# Refining a minibinder against a bacterial nucleotidyl transferase domain

The target is a bacterial polymerase nucleotidyl transferase domain-containing protein.

Target sequence: MKPLKKWENMPSCTEDFLRKIKFSISNLVPNSDIILHGSRVRNEAHEHSDWDLVILVDGPVDKTTTLNIKDCLYDLELENNEIISSIVRTKQEWKSPKYLSLPFRIAVENEGIVL

Starting binder sequence: DEEEEDEDERAARREVITKVAELMESGDLEEVVAEVAEMAKGSKSDDVVRMLRRFVELKAKKLKKKR

The predicted pose of the binder on its target:
Amino acid sequence: MKPLKKWENMPSCTEDFLRKIKFSISNLVPNSDIILHGSRVRNEAHEHSDWDLVILVDGPVDKTTTLNIKDCLYDLELENNEIISSIVRTKQEWKSPKYLSLPFRIAVENEGIVL
Amino acid sequence: DEEEEDEDERAARREVITKVAELMESGDLEEVVAEVAEMAKGSKSDDVVRMLRRFVELKAKKLKKKR
Repeated sequence: MKPLKKWENMPSCTEDFLRKIKFSISNLVPNSDIILHGSRVRNEAHEHSDWDLVILVDGPVDKTTTLNIKDCLYDLELENNEIISSIVRTKQEWKSPKYLSLPFRIAVENEGIVL
Repeated sequence: DEEEEDEDERAARREVITKVAELMESGDLEEVVAEVAEMAKGSKSDDVVRMLRRFVELKAKKLKKKR
């Protein structure tokens, strides 16, 4: 994974949107990690490609936390005319031996941009 | 596969966001509520219905602050 500021060739409007995502989610869930992956980081995206996020949180992922995060993302989608596709996992779960071997986990580790 | 199921849901959200962009400029809250009600009535997705509720709340707040 690499930090956002090291993403060379990033479109300028992309940075503004990603900063809004970072600000909104970090205010809602302190100590969260937010990782962009998928077509937007692989330079395979088109105008209406989804923004694929992995959101890692410290606490357990319960119904209330999931709904609060979804509501926050819906506001961002509505205000910016974008589509966000996300998964929410705990940091403990994401670092577990079970997850470290998953193809999806490996792909995110290799391509991901940390917001 | 879960990603294929998510693709149908993503398409539904894209349609909502497109319509919302049009309604965002309306100063008529009754029009917005009526259009949102029709969209919600036609949807079987809990995510779409929840997104539409968020939009009405956001729009109502904007109209209350200033015209």

All structures and outcomes here are computed predictions about the binding interface, not measurements.

## Round 1: Val20Met and Leu58Arg

Do Val20Met and Leu58Arg strengthen predicted binding over the parent, the best design so far?

Result: No, predicted binding gets weaker, and the parent stays.

In the parent, Val20 (helix 1) and Leu58 (helix 3) both rest against the target's Leu78, and Leu58 also meets its Asp75. The variant has no reliable placement on the target. Longer side chains may crowd this hydrophobic spot, but either change could be responsible.

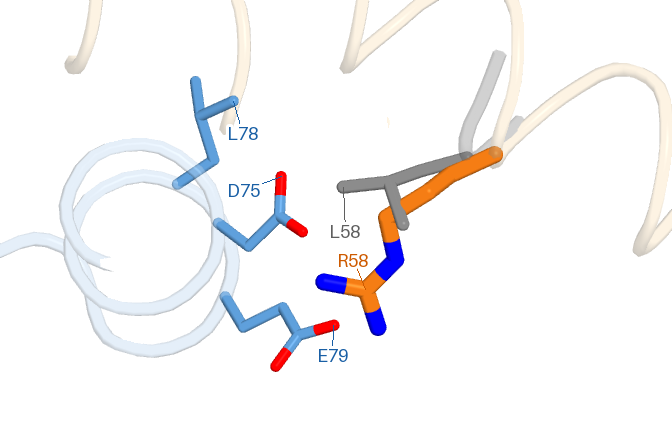
Leu58Arg overlaid on the parent's pose near target Asp75, Leu78 and Glu79, with the old side chain gray, the new one orange and target residues blue. Dashes in these pictures mark polar contacts in a single prediction; a bond that most other predictions lack is treated as absent in the text.

## Round 2: Phe55Pro and Leu58Ile

Is the Phe55Pro, Leu58Ile variant predicted to strengthen or weaken binding?

Result: It is predicted to weaken it, and is dropped.

The binder's Phe55, like Leu58, covers target Leu78 in the parent, whereas the variant finds no convincing pose. Proline is the likelier culprit, since it removes the aromatic ring and breaks backbone hydrogen bonding within helix 3.

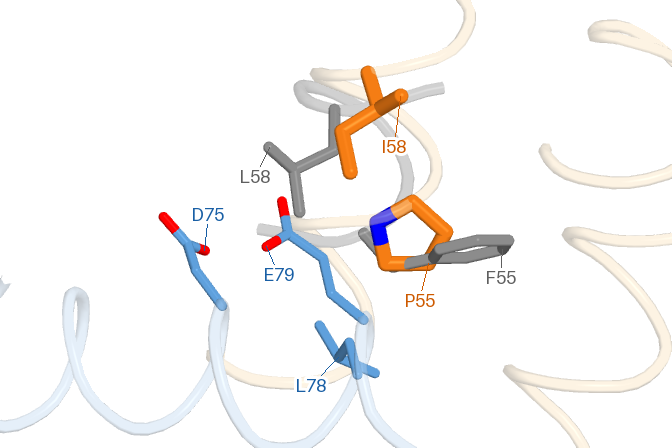
Phe55Pro and Leu58Ile on the parent's pose, near target Asp75, Leu78 and Glu79.

## Round 3: Met51Tyr and Leu58Gln

Would ordering Met51Tyr with Leu58Gln be expected to give you a better binder?

Result: No, a worse one is expected, so the parent stays.

The binder's Met51 lies against Tyr74, Glu77 and Leu78 on a target helix. A rigid tyrosine may not fit where flexible methionine does, and glutamine brings a polar group toward target Leu78. The variant's pose is too uncertain to tell which matters.

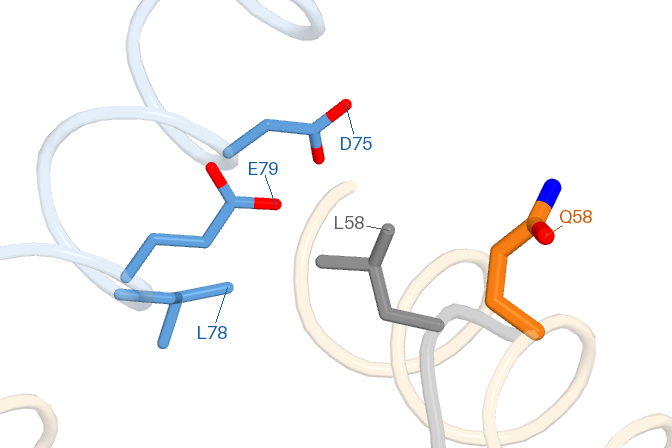
Leu58Gln on the parent's pose, beside target Asp75, Leu78 and Glu79.

## Round 4: Ile17Leu and Arg54Pro

What consequence do Ile17Leu and Arg54Pro have for modelled binding?

Result: Modelled binding becomes weaker, and neither change is kept.

In the parent, Ile17 contacts target Glu77, Asn81 and Ile83, while Arg54 leans on target Asp71 and forms a salt bridge with Asp75. The variant does not dock convincingly. Leucine is a mild substitution, so suspicion falls on proline, which removes a charge and may kink helix 3.

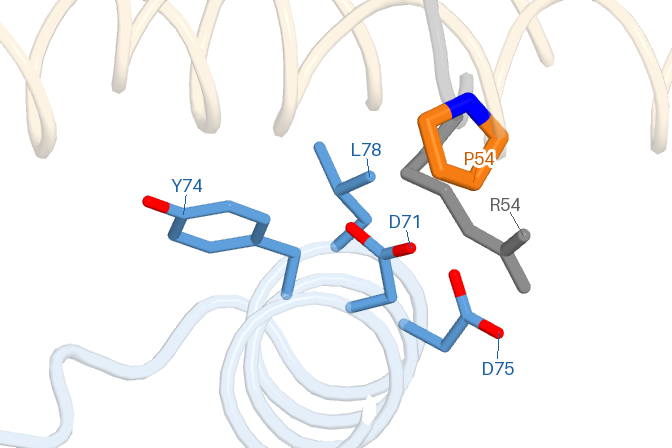
Arg54Pro on the parent's pose, facing target Asp71, Tyr74, Asp75 and Leu78.

## Round 5: Arg13Lys and Arg50His

True or false: Arg13Lys with Arg50His is predicted to outperform the parent.

Result: False, it is predicted to underperform, and is set aside.

The binder's Arg13 pairs with target Glu77 and hydrogen-bonds to the backbone of Ile84. Its Arg50 pairs with target Asp71 and lies along Leu67 and Tyr74. No dependable pose remains, perhaps because lysine lacks arginine's forked hydrogen-bonding tip and histidine is shorter and mostly neutral.

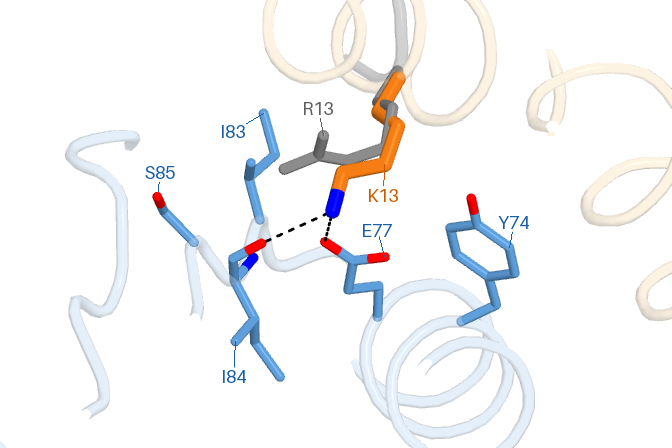
Arg13Lys among target Tyr74, Glu77, Ile83, Ile84 and Ser85.

## Round 6: Arg10Tyr and Val20Trp

Do Arg10Tyr and Val20Trp strengthen predicted binding?

Result: No, predicted binding gets weaker, and the parent stands.

Tyrosine cannot replace the salt bridge from the binder's Arg10 to Asp50 in a target loop. Tryptophan is far bulkier than the valine touching target Leu78. Either could explain why the variant cannot be placed with confidence.

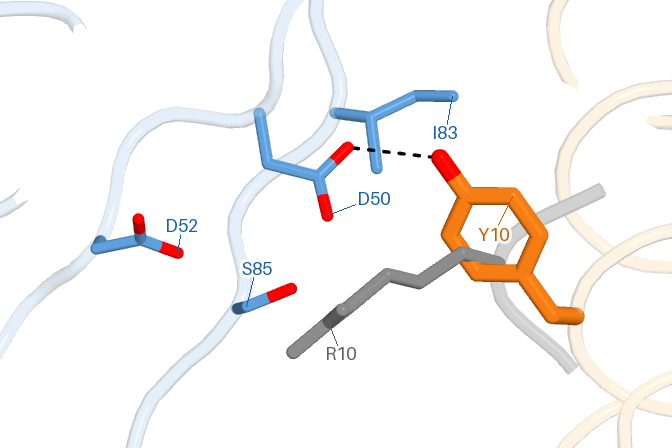
Arg10Tyr near target Asp50, Asp52, Ile83 and Ser85.

## Round 7: Asp47Ser

Is the Asp47Ser variant predicted to strengthen or weaken binding?

Result: It is predicted to strengthen it, and becomes the parent.

Asp47, in binder helix 3, forms a salt bridge with target Lys70 and a hydrogen bond with Tyr74. Serine gives up both and only brushes Tyr74, so these contacts do not explain the gain. Possibly a small neutral group is easier to accommodate beside this largely acidic target helix.

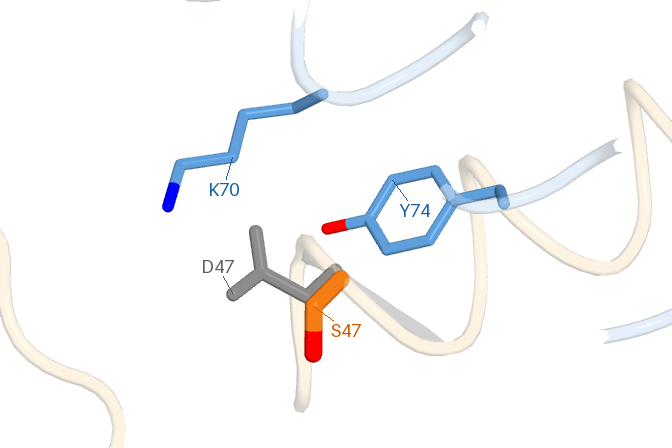
Asp47Ser beside target Lys70 and Tyr74.

## Round 8: Glu4Asp and Arg14Met

Would ordering Glu4Asp with Arg14Met be expected to give you a better binder?

Result: No, a worse one is expected, so the Ser47 parent stays.

Binder position 4 grazes target Ile87 either way. Met14 keeps arginine's packing against target Ile83, but loses the salt bridge to Asp50 and the hydrogen bond to the His48 backbone. The binder's Arg13 also slips off Ile83. This suggests that position 14 needs its charged tip as well as its greasy stem.

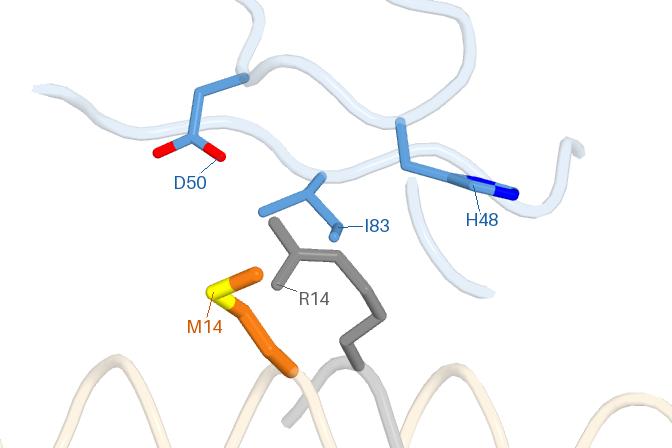
Arg14Met with target His48, Asp50 and Ile83.

## Round 9: Ser47Asp and Arg50Leu

What consequence do Ser47Asp and Arg50Leu have for modelled binding?

Result: Modelled binding becomes much weaker, and both are discarded.

Restoring the binder's Asp47 undoes round 7, and leucine cannot make Arg50's salt bridge to target Asp71. The starting design docks with Asp47 and differs from this variant only at position 50, so the loss of a credible pose points to Arg50Leu.

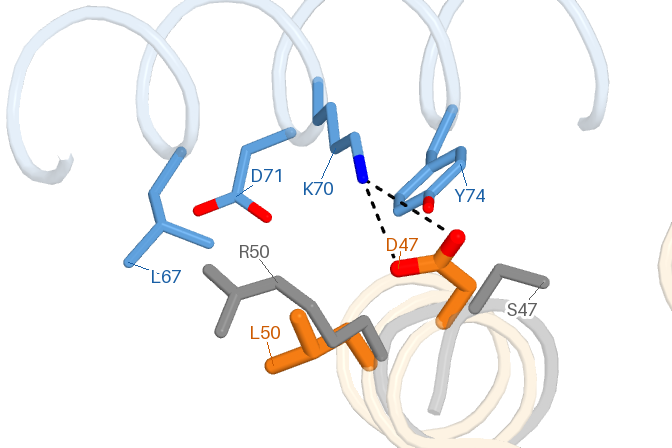
Ser47Asp and Arg50Leu near target Leu67, Lys70, Asp71 and Tyr74.

## Round 10: Arg10Glu and Phe55Gln

True or false: Arg10Glu with Phe55Gln is predicted to outperform the parent.

Result: False, it is predicted to fall far short, and is dropped.

Glutamate puts a negative charge where the binder's Arg10 pairs with target Asp50, and glutamine replaces the ring covering target Leu78. Repulsion and lost hydrophobic packing may both contribute to the variant's lack of a settled pose.

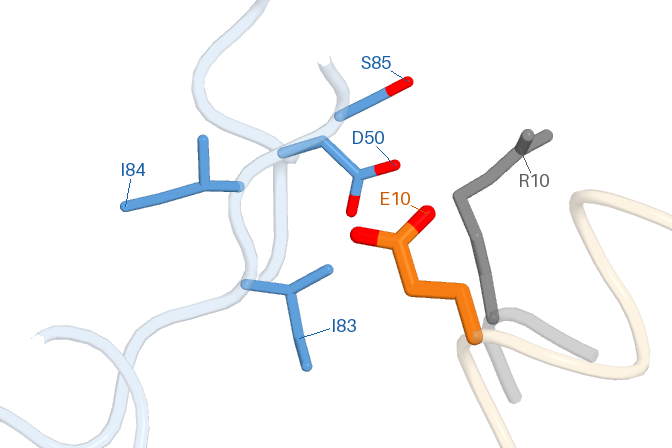
Arg10Glu on the parent's pose, near target Asp50, Ile83, Ile84 and Ser85.

## Round 11: Arg13Asn and Arg50His

Do Arg13Asn and Arg50His strengthen predicted binding?

Result: No, predicted binding gets far weaker, and the parent stays.

This parent's Arg13 packs against target Tyr74 and Ile83 while bonding to Glu77 and the Ile84 backbone. Short, neutral asparagine probably cannot span these, and His50 is a poor partner for target Asp71. The pose is again unreliable, and because round 5 also contains His50, the two positions remain entangled.

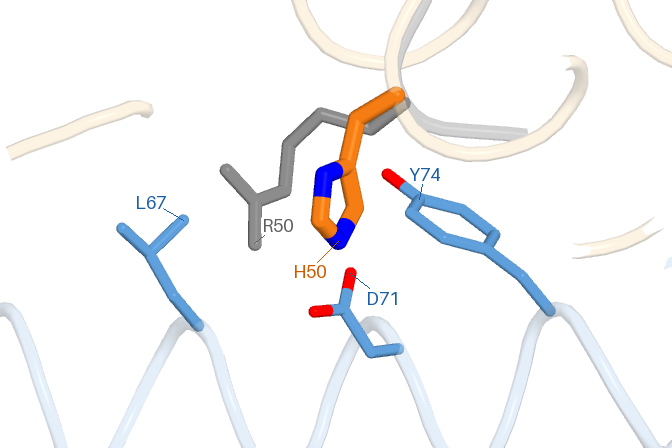
Arg50His on the parent's pose, beside target Leu67, Asp71 and Tyr74.

## Round 12: Glu4Val and Glu5Asp

Is the Glu4Val, Glu5Asp variant predicted to strengthen or weaken binding?

Result: It is predicted to strengthen it, and both changes carry forward.

In the binder's N-terminal loop, position 4 loses its faint touch on target Ile87, while position 5 begins to graze Ile84. Elsewhere, binder Arg10 gains packing on target Ser85 and binder Ser47 on target Tyr74, although Arg13 leaves target Ile83. The benefit may be indirect, coming from how the helices settle.

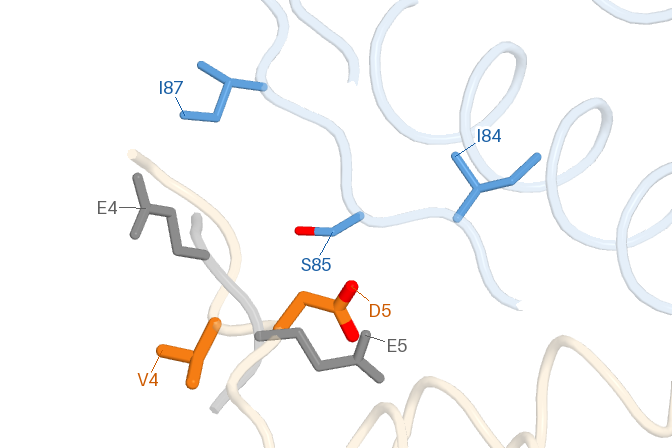
Glu4Val and Glu5Asp near target Ile84, Ser85 and Ile87.

## Round 13: Glu3Ser and Lys19Gln

Would ordering Glu3Ser with Lys19Gln be expected to give you a better binder?

Result: Yes, a better one is expected, and it becomes the parent.

The binder's Glu3 only skims target Lys70 and Tyr74, and serine has no lasting contact. Position 19, in helix 1, has none before or after. Both changes remove a charge, but the contacts leave the improvement unexplained.

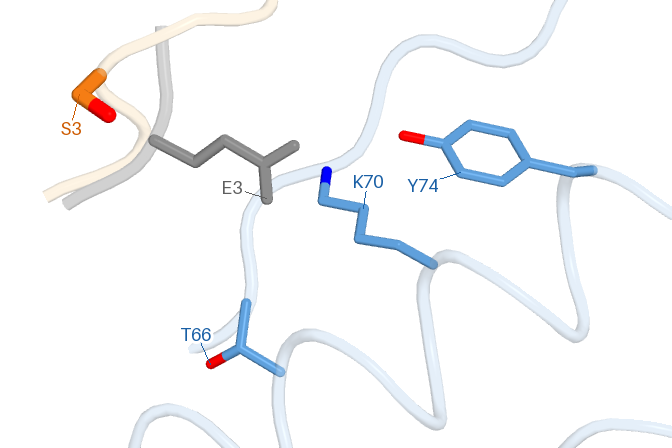
Glu3Ser near target Thr66, Lys70 and Tyr74.

## Round 14: Met51Gly and Leu58Ile

What consequence do Met51Gly and Leu58Ile have for modelled binding?

Result: Essentially none; modelled binding is about the same, and the parent stays.

Glycine gives up Met51's packing and merely grazes target Tyr74, Asp75 and Leu78, while Ile58 loses leucine's contacts with target Asp75, Leu78 and Glu79. The binder shifts, bringing its Ile17, Val20 and Ala21 against target Tyr74, Leu78 and Asn81, respectively. Arg10 leaves target Ile83 and Ser85, and Arg13 loses its salt bridge to target Glu77. The new packing seems to offset the losses.

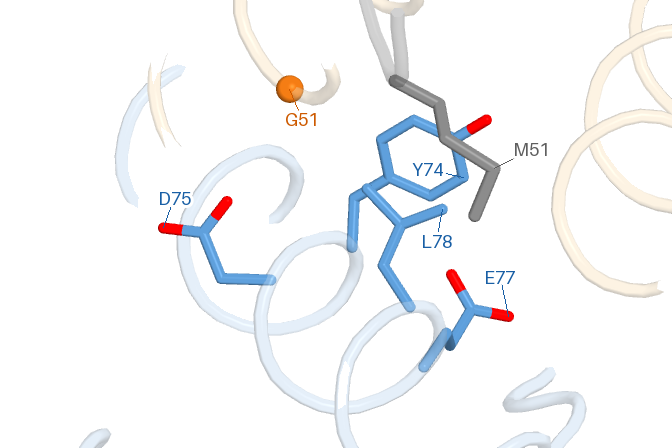
Met51Gly facing target Tyr74, Asp75, Glu77 and Leu78.

## Round 15: Arg10Lys and Arg14Glu

True or false: Arg10Lys with Arg14Glu is predicted to outperform the parent.

Result: False, it is predicted to do far worse, and is discarded.

Both binder arginines pair with target Asp50 and pack against Ile83. Lysine preserves one positive charge, but glutamate reverses the other, and no trustworthy pose emerges. Repulsion from target Asp50 is a plausible cause, though lysine may contribute.

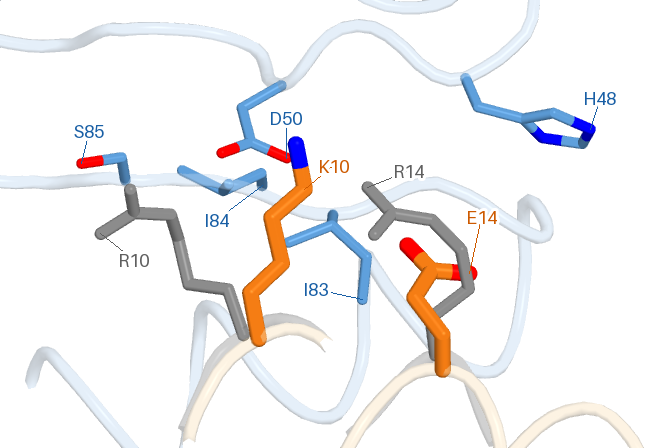
Arg10Lys and Arg14Glu on the parent's pose, near target His48, Asp50 and Ile83.

## Round 16: Glu2Tyr and Arg50Phe

Do Glu2Tyr and Arg50Phe strengthen predicted binding?

Result: No, predicted binding gets weaker, and the parent stands.

Binder position 2 makes no persistent contact in either design. Phe50 still lies against target Tyr74, but loses arginine's packing on Leu67 and salt bridge to Asp71. As with histidine and leucine here, the missing long, charged side chain is a likely cost.

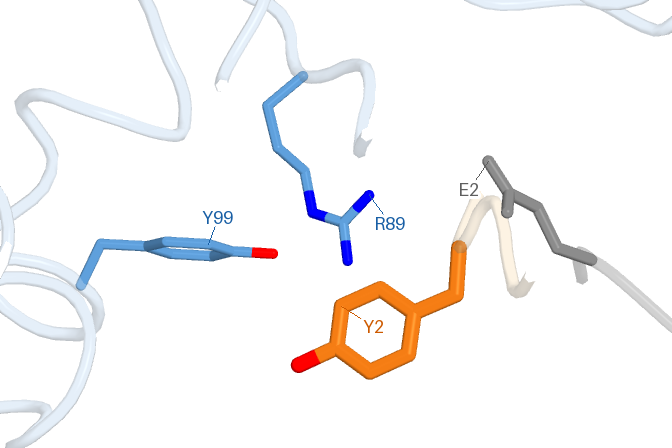
Glu2Tyr near target Arg89 and Tyr99, with the parent overlaid on the variant's pose.

## Round 17: Asp6Thr and Leu58Met

Is the Asp6Thr, Leu58Met variant predicted to strengthen or weaken binding?

Result: It is predicted to strengthen it, and both changes are kept.

Position 6, in the binder's loop, has no stable contact either way. Met58 gives up leucine's contacts with target Asp75, Leu78 and Glu79, while the binder's Ile17 and Val20 gain packing on Leu78. Helix 1 may therefore sit more snugly, though neither change can be credited alone.

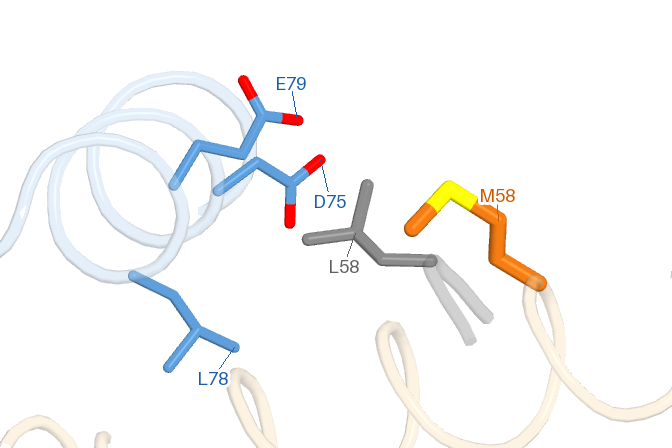
Leu58Met beside target Asp75, Leu78 and Glu79.

## The best design

The round 17 variant is the best overall, with a confidently modelled interface and far better predicted binding than the start. It carries Glu3Ser, Glu4Val, Glu5Asp, Asp6Thr, Lys19Gln, Asp47Ser and Leu58Met.

Final binder sequence: DESVDTEDERAARREVITQVAELMESGDLEEVVAEVAEMAKGSKSDSVVRMLRRFVEMKAKKLKKKR

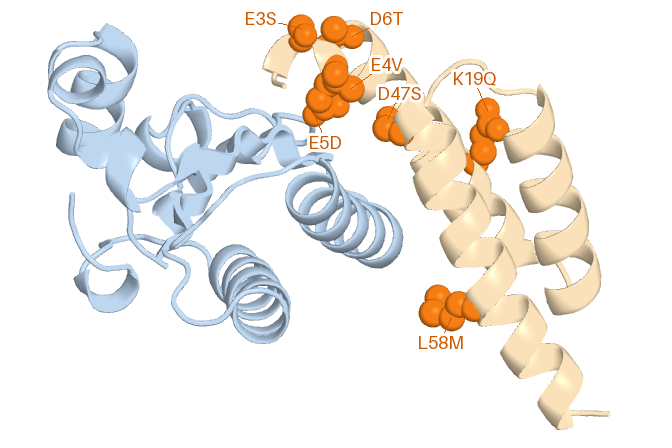
The final complex, with the target pale blue, the binder pale orange and side chains that differ from the start as orange spheres.

## What this target wants

The predictions favor arginines facing the target's acidic residues: binder Arg10 and Arg14 at Asp50, Arg13 at Glu77, Arg50 at Asp71 and Arg54 at Asp75. Their stems also pack against the target, and Arg13 bonds to its Ile84 backbone. Every variant replacing one fares worse, although always alongside another change.

They also favor hydrophobic cover for target Leu78, supplied by binder Ile17, Val20, Met51 and Phe55. Position 51 can shrink if the pose adjusts, and position 58 need not touch the target. Beside target Tyr74, small neutral Ser47 is preferred to aspartate. A less acidic N-terminal loop accompanies several gains, though the binder's Glu2 ends up paired with target Arg89 and packed against Ile87.

The predictions argue against negative charges facing target Asp50, prolines in binder helix 3, and bulkier or more polar replacements around target Leu78.